Mutating a nanobody against a DUF317 domain

A lone tyrosine stands out in a site of strands and loops on the target, a DUF317 domain-containing protein from Kitasatospora. The binder was a nanobody of 116 residues. Every structure and binding outcome here came from computation, and none from experiment.

Target sequence: MPQAKMDVFPEPAITEGVHVTVAITAPTVPGLTPGGPISNRQWLLGPGSPYAISSFLAEHNWSWVLDPHGRLHAASPDTTVYLGYCPDDHDTDTWTIAVTGTSCDRGWSATFDRDTPVELAIDFLAAMYARPNR

Starting nanobody: QVQLVESGGGLVQPGGRLRLSCAASGFTSEPFITQWYRQSPGTERELVAAIWKYGDFTDYGDSVKGRFTISRDNAKTTVYLEMNSLKPEDTATYYCSASADYYRYWGRGTQVTVSS

This is the structural model for those sequences.
């Protein structure tokens, strides 16, 4: 008996890279319907170019170093936020964002795995500059 | 019980050198950041230097760049502040701070006085 349920996951682009050449410069992607499926999800399924984070770092004057193992370490100008990117094979390749606490308020951290699109890591950091009205 | 204990402060002449130590104990996990702050009477507390557990990344306040160096011992229990080319403006109480277990802890401070 065929297992129809196994047919529902999206097929990989077996023509991967062959001529999804538009991935290079995606135009504005219209048409995300509220509450609907996430269309054009091809970009969600890969890291892109992780070191593109450097444009965010430069724009906001973050300090950064690249260690001998290719790990990126960065800190906001006031040293309250850390960003790390660790491409080591023996560690899960991850993004780490850590926010320092105070003597009274607990800090926190978030991690994303290796295949998280760099654009989402950038957007996560950029949201910190969009101060909520609390 | 978490403790941070600073040591190595004292009186030194301008152009002199000191090394401060911050001994950490009681942490259940390595601090993800350890910092030195300083404060003179009548001023706000000022960041001097920071070291992150992630690859020993460091950063410095503008007034101390090139003169001060923050480092950590191999056992990761002590953080140092190497202070060179000291100036009267560096006179302050120096505080160690560390963030771990999602809390920020402070030491009691050590006095540094730069005077002829």
């Amino acid at each position: 008996m065929p297992q129809a349920k196994m047919d529902v996951f999206p097929e990989p682009a077996i023509t991967e890279g062959v001529h999804v050449t538009v991935a290079i410069t995606a135009p504005t992607v219209p048409g995300l319907t509220p509450g609907g499926p996430i269309s054009n999800r091809q970009w969600l399924l890969g890291p892109g170019s992780p070191y593109a984070i450097s444009s965010f770092l430069a724009e906001h004057n973050w300090s950064w170093v690249l260690d001998p193992h290719g790990r990126l370490h960065a800190a906001s100008p006031d040293t309250t936020v850390y960003l790390g990117y660790c491409p080591d094979d023996h560690d899960t390749d991850t993004w780490t964002i850590a926010v320092t606490g105070t003597s009274c308020d607990r800090g926190w951290s978030a991690t994303f795995d290796r295949d998280t699109p760099v654009e989402l890591a950038i957007d996560f950091l950029a949201a910190m500059y969009a101060r909520p009205n609390r | 019980q978490v403790q941070l204990v600073e040591s190595g402060g004292g009186l030194v002449q301008p152009g002199g050198r000191l090394r401060l130590s911050c001994a950490a104990s009681g942490f259940t996990s390595e601090p993800f950041i350890t910092q030195w702050y300083r404060q003179s009477p009548g001023t706000e507390r000022e960041l001097v230097a920071a070291i992150w557990k992630y690859g020993d990344f460091t950063d410095y306040g503008d007034s101390v760049k090139g003169r001060f160096t923050i480092s950590r011992d191999n056992a990761k229990t002590t953080v140092y502040l190497e202070m060179n080319s000291l100036k009267p403006e560096d006179t302050a109480t120096y505080y160690c701070s560390a963030s771990a277990d999602y809390y920020r802890y402070w030491g009691r401070g050590t006095q540094v006085t730069v005077s002829s």

Residues are numbered sequentially along each chain, not by an antibody scheme. Mutations always belong to the binder, and each variant was built on and compared with the baseline, the best design up to then. The first baseline was the starting nanobody, which could not be placed reliably on the target.

F32G/Y54E/D101T changed one residue in each of the three binding loops, CDR1, CDR2 and CDR3, none with known contacts. With these mutations, the binder was predicted to bind more loosely. Its placement stayed uncertain, so no contact could explain the loss.

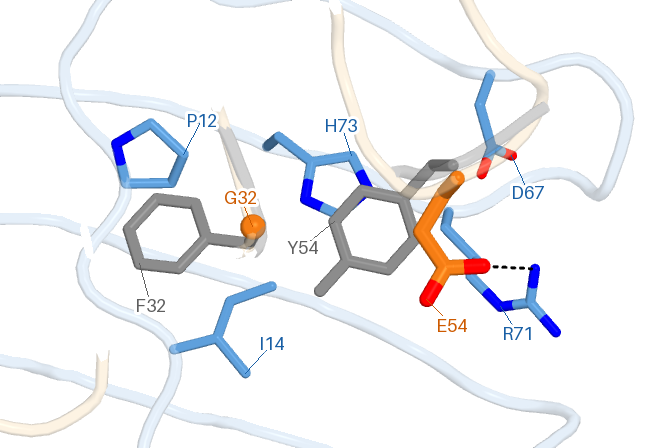
Y54E and F32G near target D67, R71 and H73, with the old binder overlaid on the new pose, old side chains gray, new ones orange and target residues blue. Only one of the repeated predictions is pictured each time, with dashes for its possible hydrogen bonds; a bond that most other predictions lack is treated as absent in the text.

F57H/D59E/D101N altered two CDR2 residues and one in CDR3, again without known partners. I read the prediction as a loss for binding. No dependable pose emerged to say why, and the starting sequence remained the baseline.

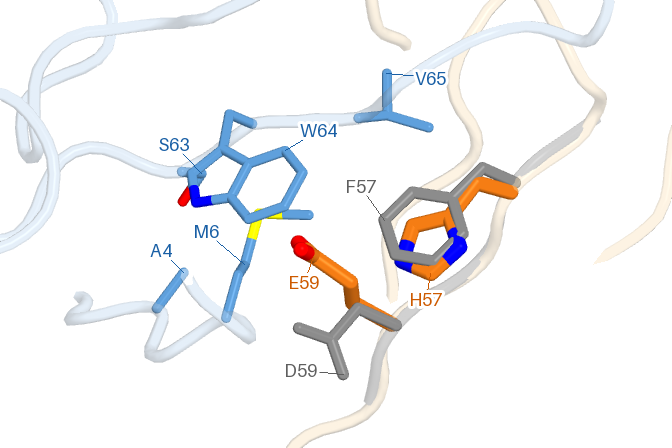
F57H and D59E near target S63, W64 and V65, with the old binder overlaid on the new pose.

F57L/R104K replaced a CDR2 ring and a CDR3 arginine, whose contacts were likewise unknown. The predicted consequence for complex formation was a gain, and this became the baseline. A credible pose appeared, with binder L57 lying against target S63, W64, V65, H73, A74 and A75, a strand patch that plausibly welcomes a nonpolar side chain. Binder K104 rested on target T102, and its backbone hydrogen-bonded to the T102 backbone and to target S103. Neither mutation could be credited alone.

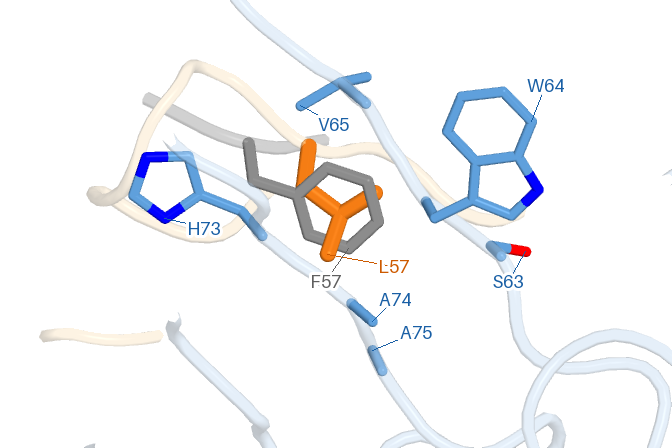
F57L among target S63, W64, V65, H73, A74 and A75.

F32L/Y54P/L57F changed residues that touched target T100, target H73 and Y82, and the strand patch, respectively. Its modelled binding was stronger than the baseline's, and all three mutations were carried forward. Binder L32 only grazed target A98 and T100, P54 kept target Y82, and F57 covered the same patch. Binder S99 and Y103 picked up target T100 and C104, while binder A50 left target T79. A better seating of CDR3 may have helped, but the responsible mutation was unclear.

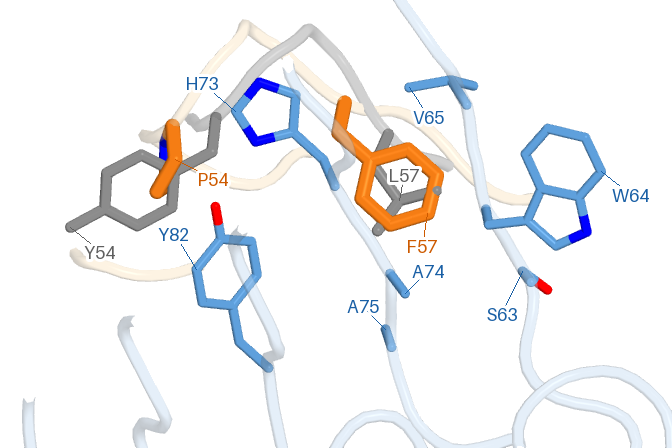
L57F and Y54P with target V65, H73, A75 and Y82.

P54V/G55Q/D59A altered a proline against target Y82, a glycine brushing target H73 and an aspartate hydrogen-bonded to target S63. The predicted binding outlook was strongly negative. Binder V54 kept Y82 and Q55 leaned on H73, but A59 could not make the hydrogen bond. That loss may have mattered, as may removing glycine, which permits backbone shapes that other residues resist.

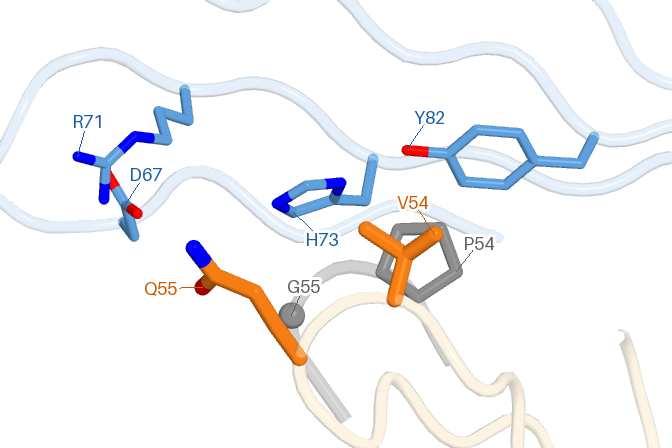
P54V and G55Q near target D67, R71, H73 and Y82.

P54Y/G55N/D59E changed the same partners of target Y82, H73 and S63. Against the baseline, computed binding came out worse. Yet binder E59 kept the hydrogen bond, N55 packed against H73, and Y54 reached target T96 as well as Y82. The added contacts did not explain the loss, leaving the glycine replacement a possible but unproven cause.

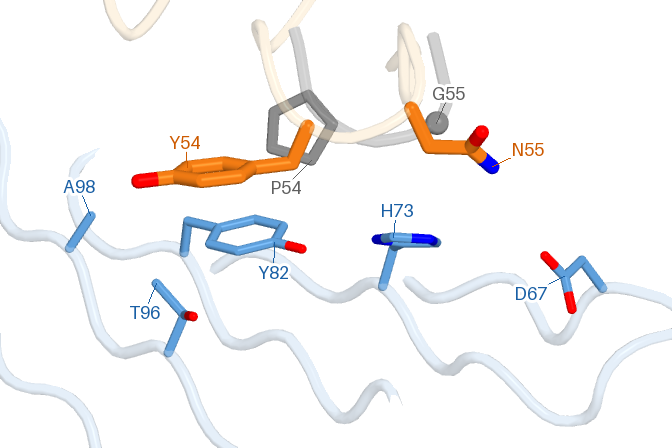
P54Y and G55N near target H73, Y82 and T96.

F57S/D59Q/K104N changed the ring on the strand patch, the partner of target S63 and the lysine beside target T102 and S103. Once these mutations were in, the binder was expected to bind far more loosely. It lost its reliable pose. Serine probably covered the patch poorly, though the other mutations may have contributed.

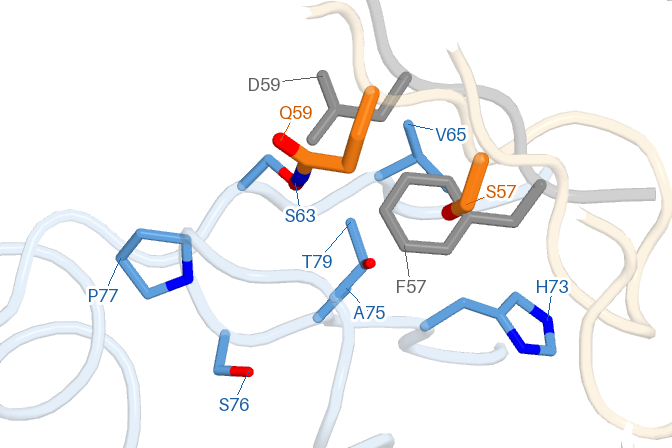
F57S and D59Q near target S63, V65, H73 and A75.

W52L/Y102A/K104W replaced a tryptophan touching target A75, T79, Y82 and T100, a tyrosine that lay on target R106 and paired backbones with target G107, and the lysine at target T102. As I saw it, this was a large predicted loss. With no trustworthy pose, I could only suspect the removal of two broad rings or the new bulk at binder position 104.

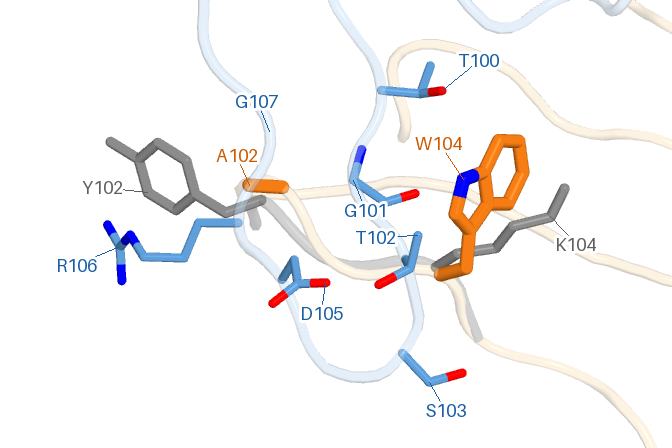
K104W and Y102A overlaid on the baseline pose near target T102, S103, R106 and G107.

P54F alone replaced the proline against target Y82. It made essentially no difference to predicted complex formation and was not kept. Binder F54 still touched Y82, and small contact gains by binder L32 and W52 brought no evident benefit. The position apparently tolerated either ring.

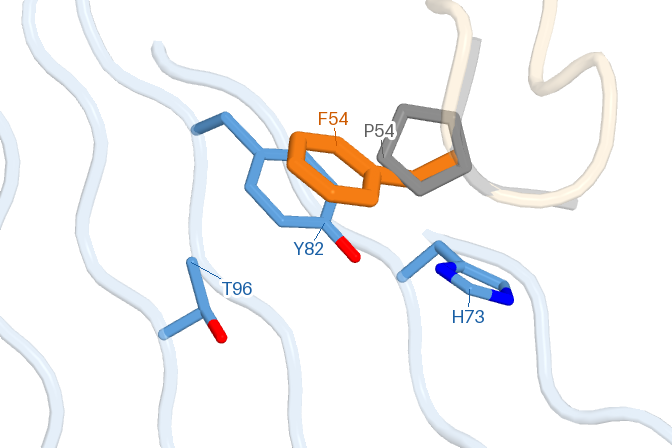
P54F near target H73, Y82 and T96.

W52L/G55S/Y103W changed the tryptophan spanning target A75, T79, Y82 and T100, the glycine near target H73, and a tyrosine along target C104, D105 and R106. Its binding was assessed as far weaker than the baseline's in the model, and its placement became uncertain. Both variants containing W52L had fared badly, suggesting that leucine could not replace the broad indole, but neither isolated that mutation.

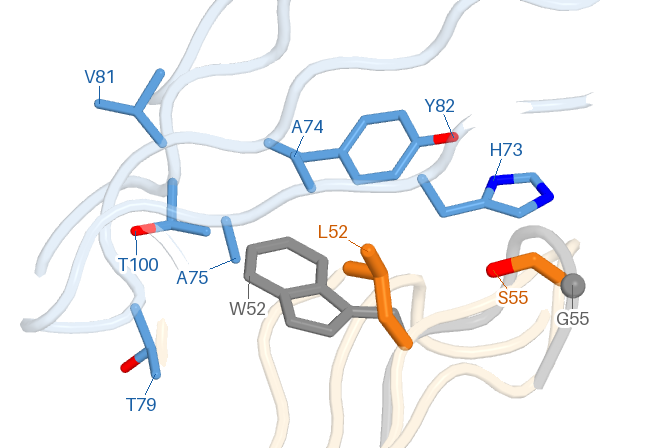
W52L and G55S overlaid on the baseline pose near target H73, A75, T79, Y82 and T100.

Y102V replaced the tyrosine that lay on target R106 and bonded through its backbone to target G107. The computed outlook for binding was negative. Binder V102 kept both interactions, but binder K104 lost its hydrogen bond to target S103. A flat ring may suit the arginine better than a short branched side chain does, helping to hold CDR3 in place.

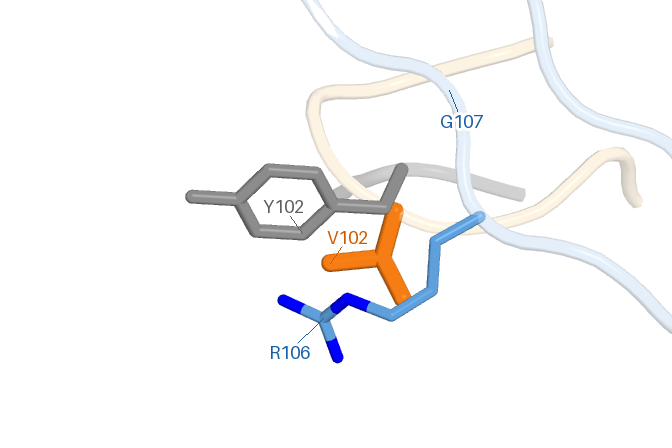
Y102V with target R106 and G107.

F57L, now on its own, replaced the ring covering target S63 to V65 and H73 to A75. Predicted binding was better than the baseline's, and leucine was carried forward. Binder L57 kept the patch except for H73, which binder P54 now touched. Leucine probably fitted more comfortably, suggesting that the earlier gain with L57F had come from its companion mutations.

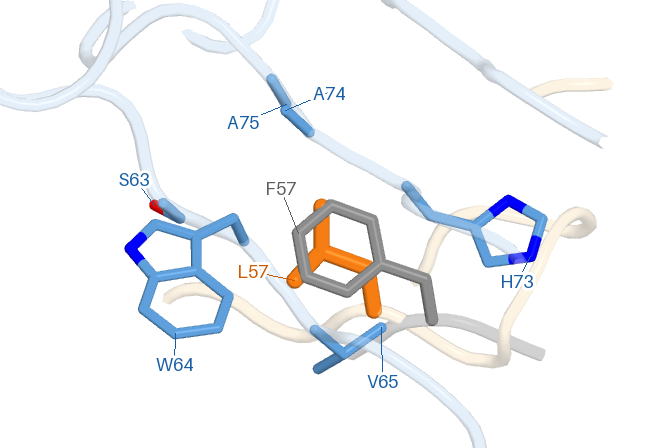
F57L against target S63, W64, V65, H73, A74 and A75.

S99Y enlarged a CDR3 serine that touched target T100. With tyrosine there, the binder was predicted to bind much more loosely. No reliable pose remained, perhaps because the ring could not be accommodated among these particular neighbors.

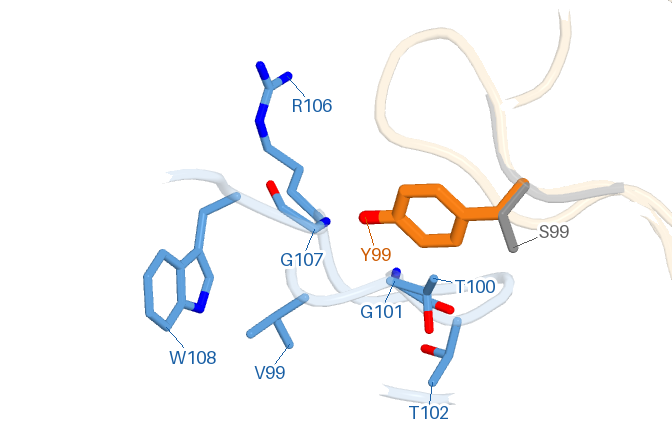
S99Y overlaid on the baseline pose near target T100, G101, G107 and W108.

P54F returned on the L57 baseline, where the proline touched both target H73 and Y82. To my eye, the prediction was a non-event for binding. Binder F54 kept the same partners, so its extra bulk seemed to add little, and proline stayed.

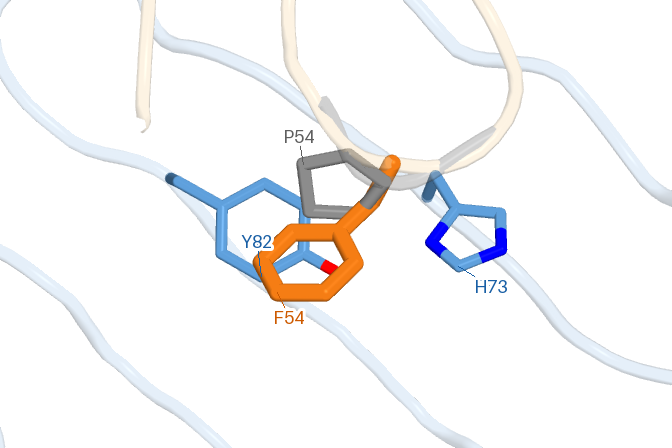
P54F with target H73 and Y82.

G55K/D59G replaced the glycine skimming target V65 and H73 and the aspartate bonded to target S63. The modelled effect on complex formation was a large loss, and the pose became unreliable. Glycine had no side chain to bond with S63, and lysine may have crowded or strained CDR2, but the two effects could not be separated.

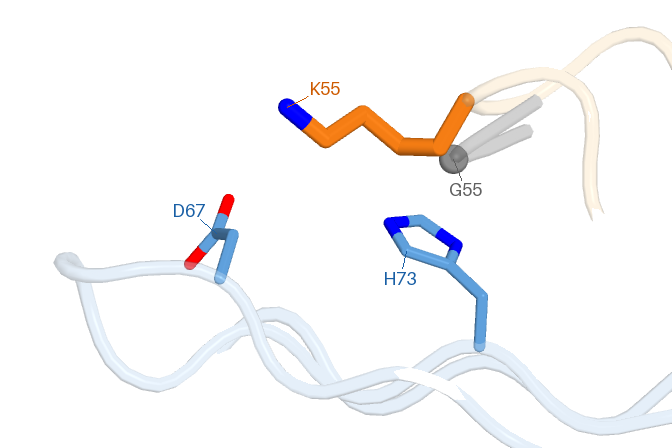
G55K near target D67 and H73.

Y103S shortened the side chain lying along target C104, D105 and R106. Its computed binding was far weaker than the baseline's, with no dependable placement. This single mutation suggested that the tyrosine anchored CDR3 on the target loop. Size might not be the whole story, since the variant containing Y103W had also fared badly.

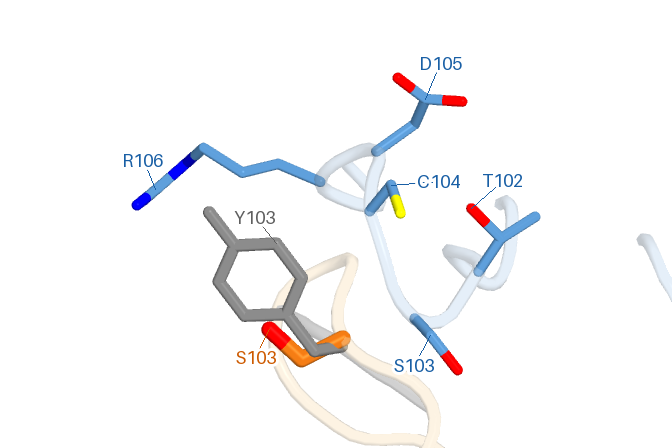
Y103S overlaid on the baseline pose near target C104, D105 and R106.

I33V/P54F/S99Y changed residues touching target T79, target H73 and Y82, and target T100, respectively. The predicted binding outlook was positive, and this became the baseline. Binder Y99 spread across target T100, G101 and G107, F54 kept its partners, and V33 only brushed target T79 and T100. Binder Q35 gained a hydrogen bond to the T79 backbone, while W52 let go of T100. Alone, S99Y had been very harmful and P54F neutral, so the smaller valine may have made room for the tyrosine, although I33V was never tested alone.

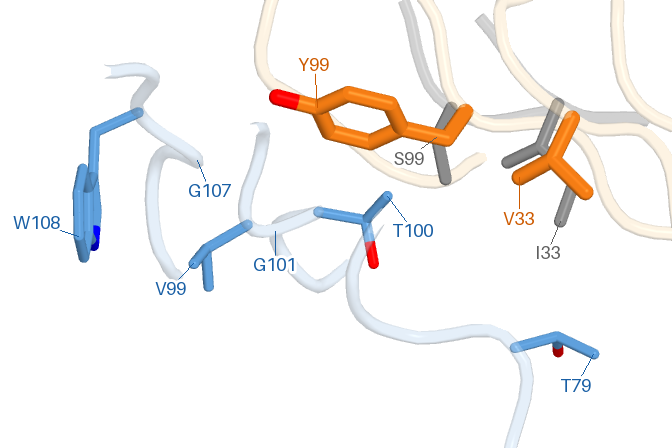
S99Y and I33V near target T79, T100, G101 and G107.

L57T replaced the leucine on target S63, W64, V65, A74 and A75. Relative to the baseline, expected binding was far worse, and the pose was no longer credible. Threonine was probably too short and polar for the patch, in keeping with the earlier variant containing serine there.

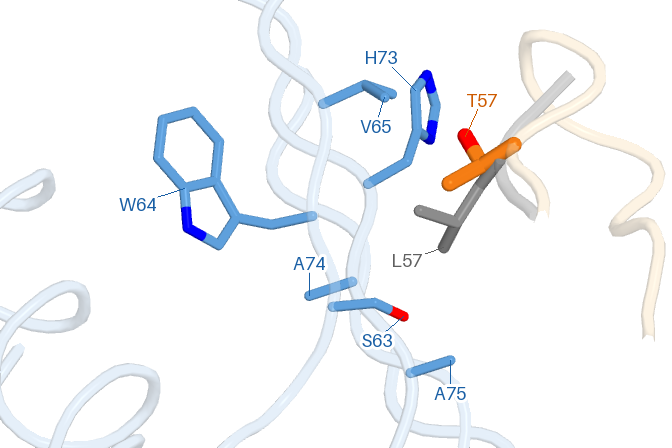
L57T overlaid on the baseline pose near target S63, W64, V65, A74 and A75.

The best design overall was therefore the I33V/P54F/S99Y variant, which differed from the start by F32L/I33V/Y54F/F57L/S99Y/R104K. It was predicted to bind far better than the starting nanobody, with a confidently modelled interface.

Final nanobody: QVQLVESGGGLVQPGGRLRLSCAASGFTSEPLVTQWYRQSPGTERELVAAIWKFGDLTDYGDSVKGRFTISRDNAKTTVYLEMNSLKPEDTATYYCSAYADYYKYWGRGTQVTVSS

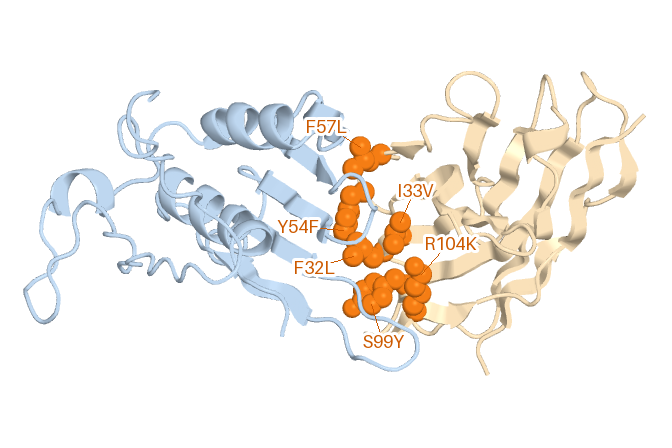
The whole final complex, with the target pale blue, the binder pale orange and side chains that differ from the start as orange spheres.

The predictions favored a nonpolar side chain at binder position 57 on the target strands around V65 and A75, with leucine ahead of phenylalanine. They also favored keeping binder W52 against target A75, T79 and Y82, though it was only changed alongside other residues. Binder position 54 accepted proline or phenylalanine beside target H73 and Y82, and binder Q35 offered hydrogen bonds to target T79.

Along the target loop from T100 to G107, the predictions favored tyrosines at binder positions 102 and 103, with backbone hydrogen bonds from binder Y102 and K104. Tyrosine at binder position 99 was favored only together with V33 and F54. They argued against small polar residues at binder position 57 and against shrinking Y102 or Y103. Replacing binder G55 or D59 always accompanied a predicted loss, although neither was tested alone and D59 ended up against target T79 instead of bonding to S63.